Substitutions in a nanobody directed at a GFA family protein

The target was a GFA family protein from Sphingomonadales, possibly a single domain of it: MTIARHAHCRCGQLTATCFGAPVRVSACHCRACQRRTGGPFSAQARFPIDKVTIAGAFRVWERVAESGRHAWYRWCGECGGTIAYTNEGLDGLIAIPIGAFADDANDVELHP

The starting binder was a nanobody, numbered sequentially along its chain: QVQLVESGGGSVQAGGSLRLSCAASGTISDFFVVGWFRQAPGKEREGVAALFIKERLRYYADSVKGRFTVSLDNAKNTVYLQMNSLKPEDTALYYCAAASETIDEVDGPEDYDYWGQGTQVTVSA

Predicted complex (target, then binder):
Amino acid sequence: MTIARHAHCRCGQLTATCFGAPVRVSACHCRACQRRTGGPFSAQARFPIDKVTIAGAFRVWERVAESGRHAWYRWCGECGGTIAYTNEGLDGLIAIPIGAFADDANDVELHP
Amino acid sequence: QVQLVESGGGSVQAGGSLRLSCAASGTISDFFVVGWFRQAPGKEREGVAALFIKERLRYYADSVKGRFTVSLDNAKNTVYLQMNSLKPEDTALYYCAAASETIDEVDGPEDYDYWGQGTQVTVSA
Repeated sequence: MTIARHAHCRCGQLTATCFGAPVRVSACHCRACQRRTGGPFSAQARFPIDKVTIAGAFRVWERVAESGRHAWYRWCGECGGTIAYTNEGLDGLIAIPIGAFADDANDVELHP
Repeated sequence: QVQLVESGGGSVQAGGSLRLSCAASGTISDFFVVGWFRQAPGKEREGVAALFIKERLRYYADSVKGRFTVSLDNAKNTVYLQMNSLKPEDTALYYCAAASETIDEVDGPEDYDYWGQGTQVTVSA
């Protein structure tokens, strides 16, 4: 049985549907993640990309990490919420901010 | 120098299926993103689906999610748009588009550098 998890931006128009268990759930305390999220750490669940479908309109923001590797953040131009991001060097994986699952019935299982 | 050519358009009854192809004269897997757009008579060109090539991330407009599937066949240097459960409102001229570098808006035509000539899809009631 495959569990579907539903993430969405603050206004709801940009969605990610994630099938199956995440490969990894992590928190990052680096200063870049603190500035990006406005919190003391970022929390994300990473899924195989082939198990995730994105719908709605999004904008792309490309960032170069301290390592020199690129990351691409997909975010809602209407409300500012990040729905997903991908990282150079983590091929085949996509990160979903855990907060985007706040309305999903299974979200507490993703908290680091 | 890169040329994109769509094929596979045609007429079909509602509920039917079509598969569109987008072939590139260069290596299609070198693009950052390949997108499908459509334009119905009297309407603006709208984004339908996109494939972020190296990431393999698939995007769909809400109006087509669950019905359309975008995919890449590297061996044939071709991106496909499989269109199932077609509706009369899917009737439009369908374009393949590509960008070599990152884009700002996934459904923004202005961000795509290369365009095909389009292939007509007509869905009758």

All structures and binding effects here are computed estimates, untested by experiment.

The first design changed the binder's Phe32 to Trp in CDR1 and Glu105 to Gln in CDR3. Phe32 had rested against target Trp72, and Glu105 against target Arg59. Predicted affinity improved, and this became the working design. Trp32 reached target Val60 as well as Trp72, while Gln105 stayed beside Arg59. The binder's Arg58 also gained a backbone hydrogen bond with target Ile54, and its Thr102 a hydrogen bond to target Glu62. The larger ring may have covered more nonpolar surface, though neither substitution was tested alone.

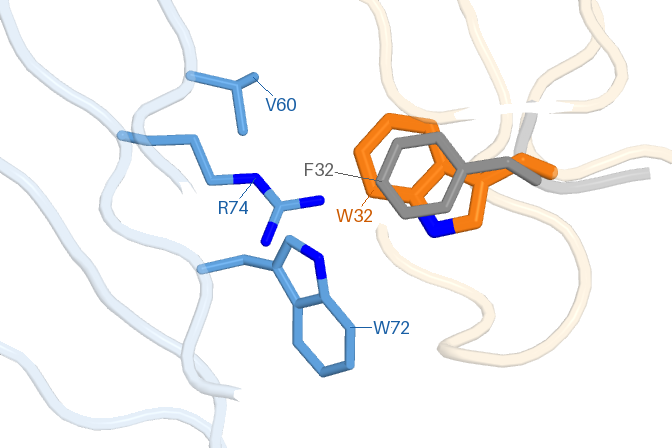
Phe32 to Trp near target Val60, Trp72 and Arg74, with the old side chain gray, the new one orange and target residues blue. Dashes in these pictures mark polar contacts in a single prediction; some don't hold up in repeat predictions, and the text doesn't count them.

Phe52 to Trp, in CDR2, was paired with Asp104 to Ala, in CDR3. Phe52 had lain against target Phe58 and Arg74, while Asp104 made a salt bridge with target Arg59 and a backbone hydrogen bond with target Val60. This variant was predicted to bind far worse and was set aside. It could not be placed reliably on the target. The bulkier ring may not have fitted, and the lost salt bridge could have contributed.

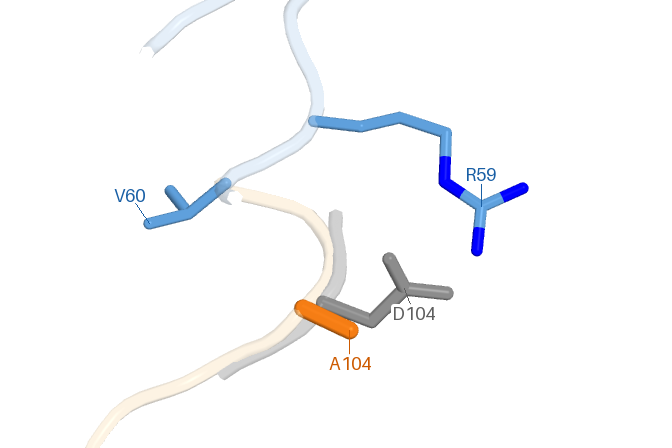
Asp104 to Ala, with target Arg59 and Val60.

Ala99 to Ser and Asp104 to Lys came next, both in CDR3. Ala99 had no consistent contact with the target, and Asp104 still paired with target Arg59 and Val60. The variant bound much more strongly in the model and became the working design. Ser99 made no lasting contact either. Lys104 gave up the salt bridge but kept the backbone bond to Val60, and the binder's Tyr59 gained contact with target Ile54. The salt bridge was evidently dispensable, although the contacts do not explain so large a gain.

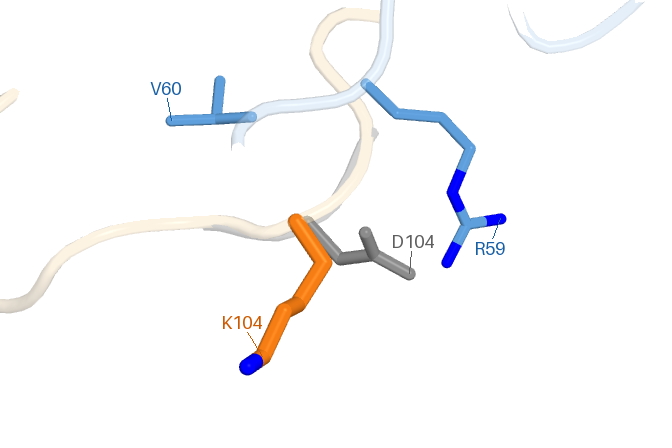
Asp104 to Lys, with target Arg59 and Val60.

Another CDR3 design combined Thr102 to Ser with Gln105 to Glu. Thr102 had touched and hydrogen-bonded to target Glu62, whereas Gln105 only grazed target Ala57, Phe58 and Arg59. Applied to the working design, the pair strongly disfavored predicted binding and was dropped. No dependable complex emerged. Serine keeps the hydroxyl but lacks the methyl group that may have helped position it, and the restored negative charge at 105 was an equally possible cause.

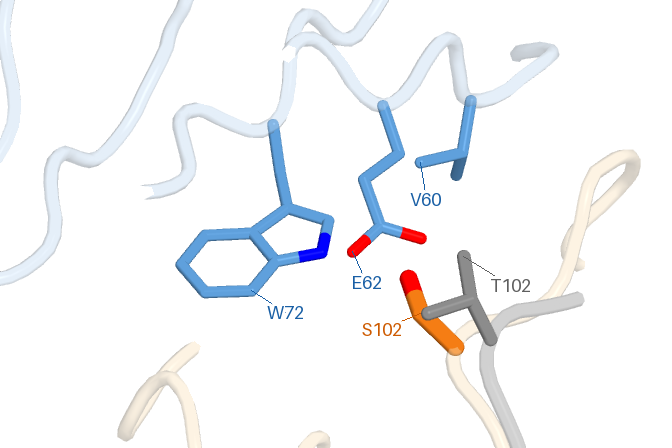
Thr102 to Ser, overlaid on the earlier design's pose, with target Val60, Glu62 and Trp72.

In CDR2, Phe52 to Asp was combined with Tyr59 to Trp. Phe52 had contacted target Phe58 and Arg74, and Tyr59 had covered target Ile54, Gly56 and Phe58 while hydrogen-bonding to the Gly56 backbone. The working design remained the better predicted binder by a wide margin. The variant's position on the target was uncertain. A carboxylate is a poor partner for the face of a phenyl ring, and tryptophan may have been too large for position 59.

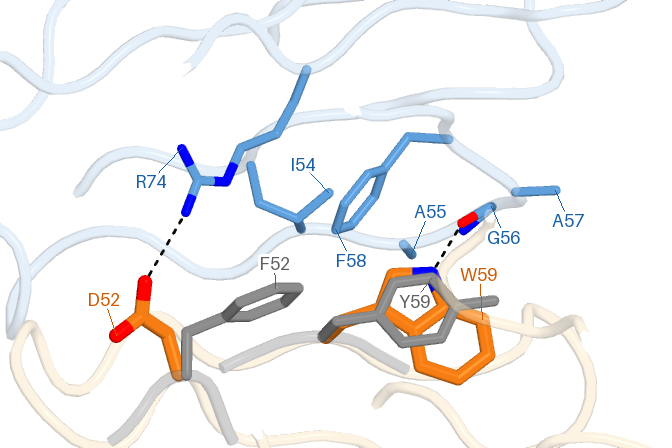
Tyr59 to Trp and Phe52 to Asp, with target Ile54, Gly56, Phe58 and Arg74.

Tyr59 to Leu was tried with Ile103 to Val. Tyr59 had the same contacts with target Ile54, Gly56 and Phe58, and Ile103, in CDR3, merely brushed target Val60. The computed outcome was a large loss, and the working design stood. Leu59 met target Ile54, Ala55 and Phe58 without bonding to Gly56, while Val103 remained peripheral. The binder's Trp32 regained contact with Val60, but its Val106 lost a backbone hydrogen bond with target Phe58, which suggests that CDR3 sat less well along the target.

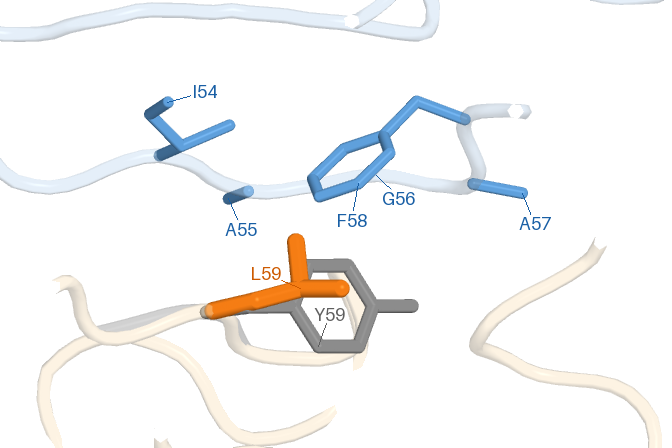
Tyr59 to Leu, with target Ile54, Ala55, Gly56 and Phe58.

Asp30 to Ser was then joined to Tyr59 to Val. Asp30, in CDR1, had no regular target partner, while Tyr59 spanned target Ile54, Gly56 and Phe58. Predicted affinity rose, and this became the working design. Ser30 likewise had no regular partner. Val59 kept the contacts with Ile54 and Phe58 but not Gly56, and the binder's Leu57 lost contact with target Arg74. Neither the tyrosine ring nor its hydrogen bond was therefore essential. Compact, beta-branched valine may suit this spot better than leucine, although Ser30 could share the credit.

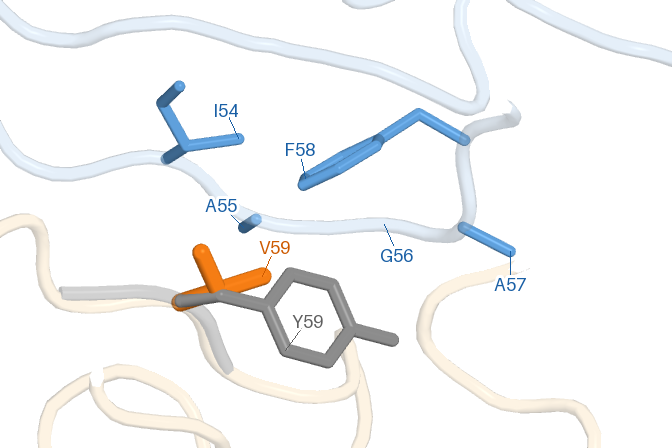
Tyr59 to Val, with target Ile54, Gly56 and Phe58.

Leu57 to Asp and Val59 to Leu both altered CDR2. Leu57 had nestled among target Ile49, Ile54 and Ile94, and Val59 against target Ile54 and Phe58. This variant was expected to bind far worse and was not kept. Modeling gave it no trustworthy placement. Burying a charge among isoleucines is usually costly, and leucine at 59 had already appeared in a weaker design.

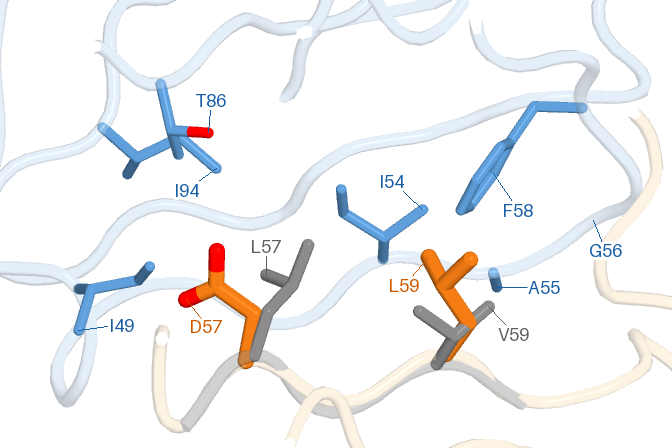
Leu57 to Asp and Val59 to Leu, overlaid on the earlier design's pose, with target Ile49, Ile54, Phe58 and Ile94.

In CDR3, Val106 to Glu accompanied Asp107 to Glu. Val106 had touched target Ala57 and Phe58 and made a backbone hydrogen bond with the latter, while Asp107 just reached Ala57. The variant bound much less strongly in the model, so the working design was retained. Glu106 preserved both interactions with Phe58, and Glu107 took over the contact with Ala57. The binder's Leu57 regained target Arg74, but its Arg58 lost a hydrogen bond to the target Val52 backbone. A charged side chain probably suited this nonpolar patch less well than valine.

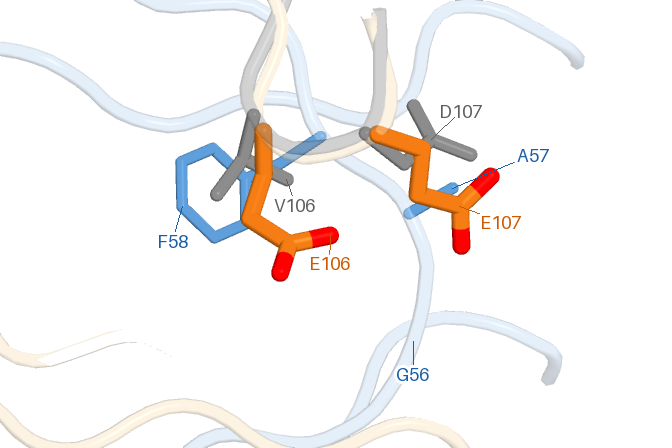
Val106 to Glu and Asp107 to Glu, with target Gly56, Ala57 and Phe58.

Arg58 to Pro, in CDR2, was tested with Asp107 to Thr. Arg58 had hydrogen-bonded to the backbone of target Asp50 and Val52 and paired its own backbone with target Ile54. Asp107 lay at the edge of target Ala57. These substitutions heavily disfavored computed binding and were discarded. Pro58 only skimmed Ile54. Thr107 settled on Ala57 as the binder's Val106 left it, and Gln105 moved closer to target Arg59. Proline has neither a guanidinium group nor a backbone NH to donate hydrogen bonds, which plausibly accounts for much of the loss.

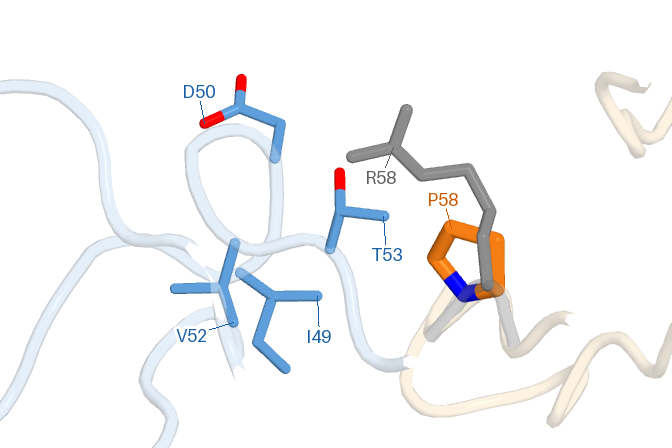
Arg58 to Pro, with target Ile49, Asp50, Val52 and Thr53.

The next design carried Thr102 to Glu and Val106 to Ala. Thr102 had hydrogen-bonded to target Glu62, and Val106 had lain across target Ala57 and Phe58. The working design was predicted to outperform it by far and stayed in place. Glu102 lost the bond and leaned on target Trp72 instead. Ala106 kept its interactions with Phe58 but no longer reached Ala57, and the binder's Leu57 again touched target Arg74. Repulsion between the glutamates and reduced nonpolar coverage were both likely costs.

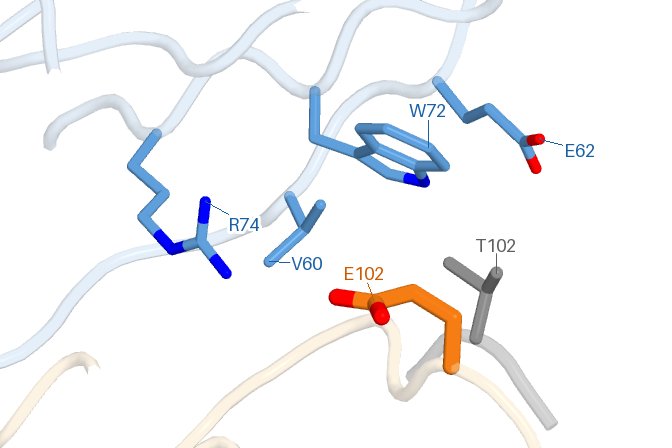
Thr102 to Glu, with target Val60, Glu62, Trp72 and Arg74.

Ile103 to Leu and Val106 to Leu both preserved nonpolar character. Ile103 had sat at the fringe of target Val60, and Val106 against target Ala57 and Phe58, with its backbone bonded to Phe58. The predicted result was a large loss, and neither was adopted. Leu103 remained marginal, while Leu106 lost the backbone bond and scarcely met Phe58. The binder's Trp32 lost target Trp72 and its Arg58 lost target Val52, though Leu57 regained target Arg74. Shape seemed to matter here as well as hydrophobicity, since both substitutions removed a beta branch.

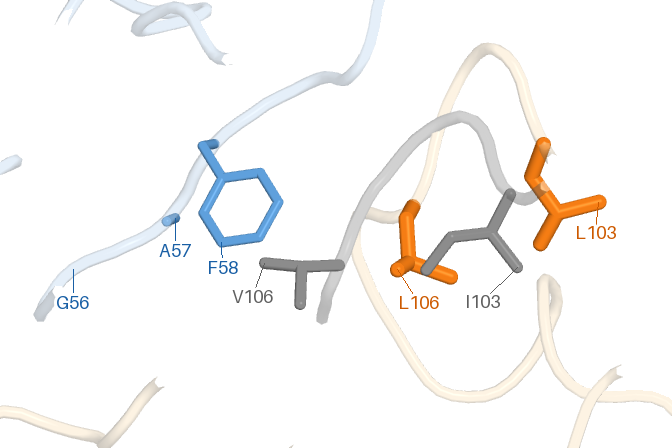
Val106 to Leu and Ile103 to Leu, with target Gly56, Ala57 and Phe58.

Phe52 to Gln was combined with Gln105 to Asn. In this working design Phe52 rested on target Phe58, and Gln105 lightly touched target Ala57, Phe58 and Arg59. Computed affinity declined sharply, and the variant was rejected. It had no well-defined binding position. Losing the aromatic contact seems a likelier cause than shortening a peripheral amide, but the two were not separated.

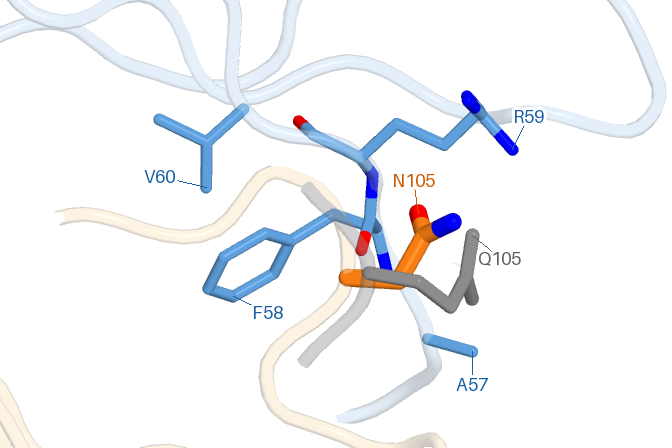
Gln105 to Asn, overlaid on the earlier design's pose, with target Ala57, Phe58, Arg59 and Val60.

Lys104 to Leu and Gln105 to Phe changed adjacent CDR3 residues. Lys104 had bonded to target Val60 through the backbone, and Gln105 had only glancing contact with target residues 57 to 59. This variant was predicted to bind worse and was not carried forward. Leu104 kept the backbone bond, and Phe105 lay against target Arg59. The contacts offer no clear explanation, though these largely exposed positions may prefer polar side chains.

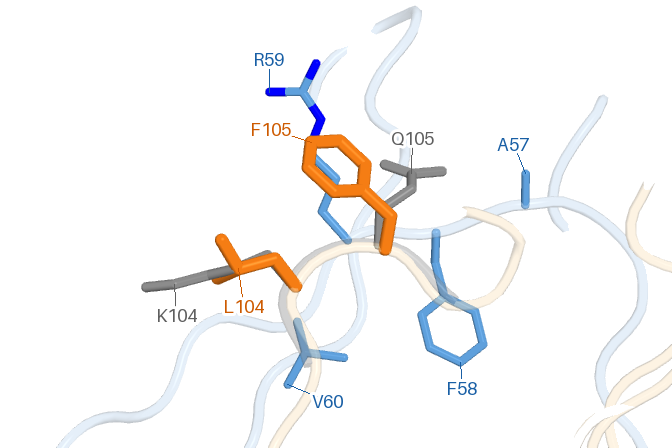
Lys104 to Leu and Gln105 to Phe, with target Ala57, Phe58, Arg59 and Val60.

Leu57 to Pro was paired with Asp107 to Glu. Leu57 had occupied the patch formed by target Ile49, Ile54 and Ile94, while Asp107 hardly met target Ala57. The variant was expected to bind much less strongly than the working design, which was kept. No reliable arrangement of the complex was found. Proline may have both underfilled the patch and distorted the backbone beside the binder's Arg58.

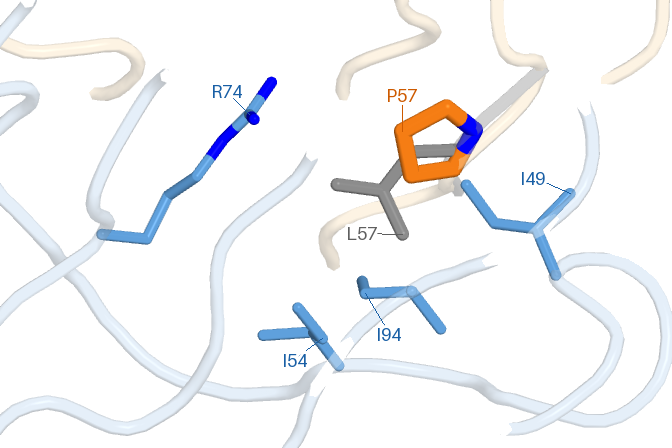
Leu57 to Pro, overlaid on the earlier design's pose, with target Ile49, Ile54, Arg74 and Ile94.

Phe52 to Tyr and Leu57 to Ile were made together in CDR2. Phe52 had faced target Phe58, and Leu57 target Ile49, Ile54 and Ile94. The pair strongly disfavored modeled binding and was set aside. The variant could not be positioned with confidence. Since the substitutions only added a hydroxyl and moved a branch point, at least one of these sites probably demanded a close fit.

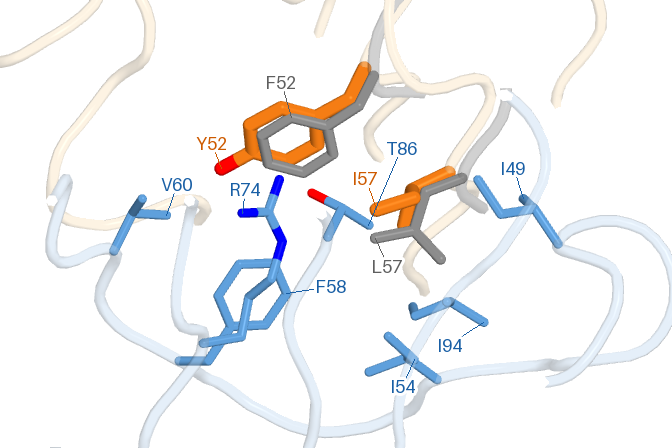
Leu57 to Ile and Phe52 to Tyr, with target Ile49, Ile54, Phe58 and Ile94.

Phe52 to Ile was tried with Arg58 to Glu. Phe52 had contacted target Phe58, and Arg58 had bonded to the backbone of target Asp50, Val52 and Ile54. The working design remained much the better predicted binder. The variant's binding geometry was unresolved. Isoleucine lacks the flat aromatic face, and glutamate's side chain cannot donate hydrogen bonds to backbone carbonyls, so either could have been responsible.

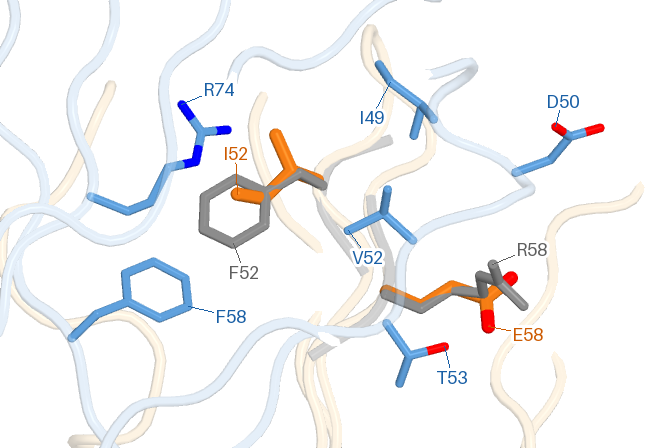
Arg58 to Glu and Phe52 to Ile, with target Asp50, Val52 and Phe58.

The best design overall carried Asp30 to Ser, Phe32 to Trp, Tyr59 to Val, Ala99 to Ser, Asp104 to Lys and Glu105 to Gln. It had a confidently modeled interface and was predicted to bind far better than the starting nanobody.

Its sequence was: QVQLVESGGGSVQAGGSLRLSCAASGTISSFWVVGWFRQAPGKEREGVAALFIKERLRVYADSVKGRFTVSLDNAKNTVYLQMNSLKPEDTALYYCAASSETIKQVDGPEDYDYWGQGTQVTVSA

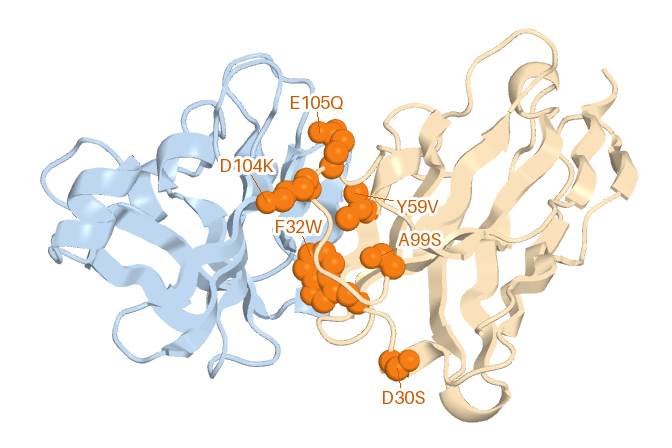
The whole final complex, with the target pale blue, the binder pale orange and side chains that differ from the start as orange spheres.

For this target, the predictions favored backbone pairing supported by closely fitted nonpolar side chains. The binder's Arg58 and Tyr60 paired with the backbone around target Ile54, and its Lys104 and Val106 with target Val60 and Phe58. Target Phe58 was met by the binder's Phe52, Val59 and Val106, the target's isoleucine patch by Leu57, and target Trp72 by Trp32. The favored polar groups were Arg58 for the backbone of target Asp50 and Val52, Thr102 for target Glu62, and lysine and glutamine at binder positions 104 and 105. The binder's Glu55, bonded to target Arg74 and Thr86, and Lys65, against target Ala55, also contributed contacts but were never varied.

The predictions argued against replacing the binder's Phe52, Leu57, Ile103 or Val106, even with similar residues, and against leucine or tryptophan at 59. They also disfavored proline at 57 or 58 and acidic side chains facing the nonpolar patches or target Glu62. Because every substitution came with a partner, these preferences are inferences from pairs.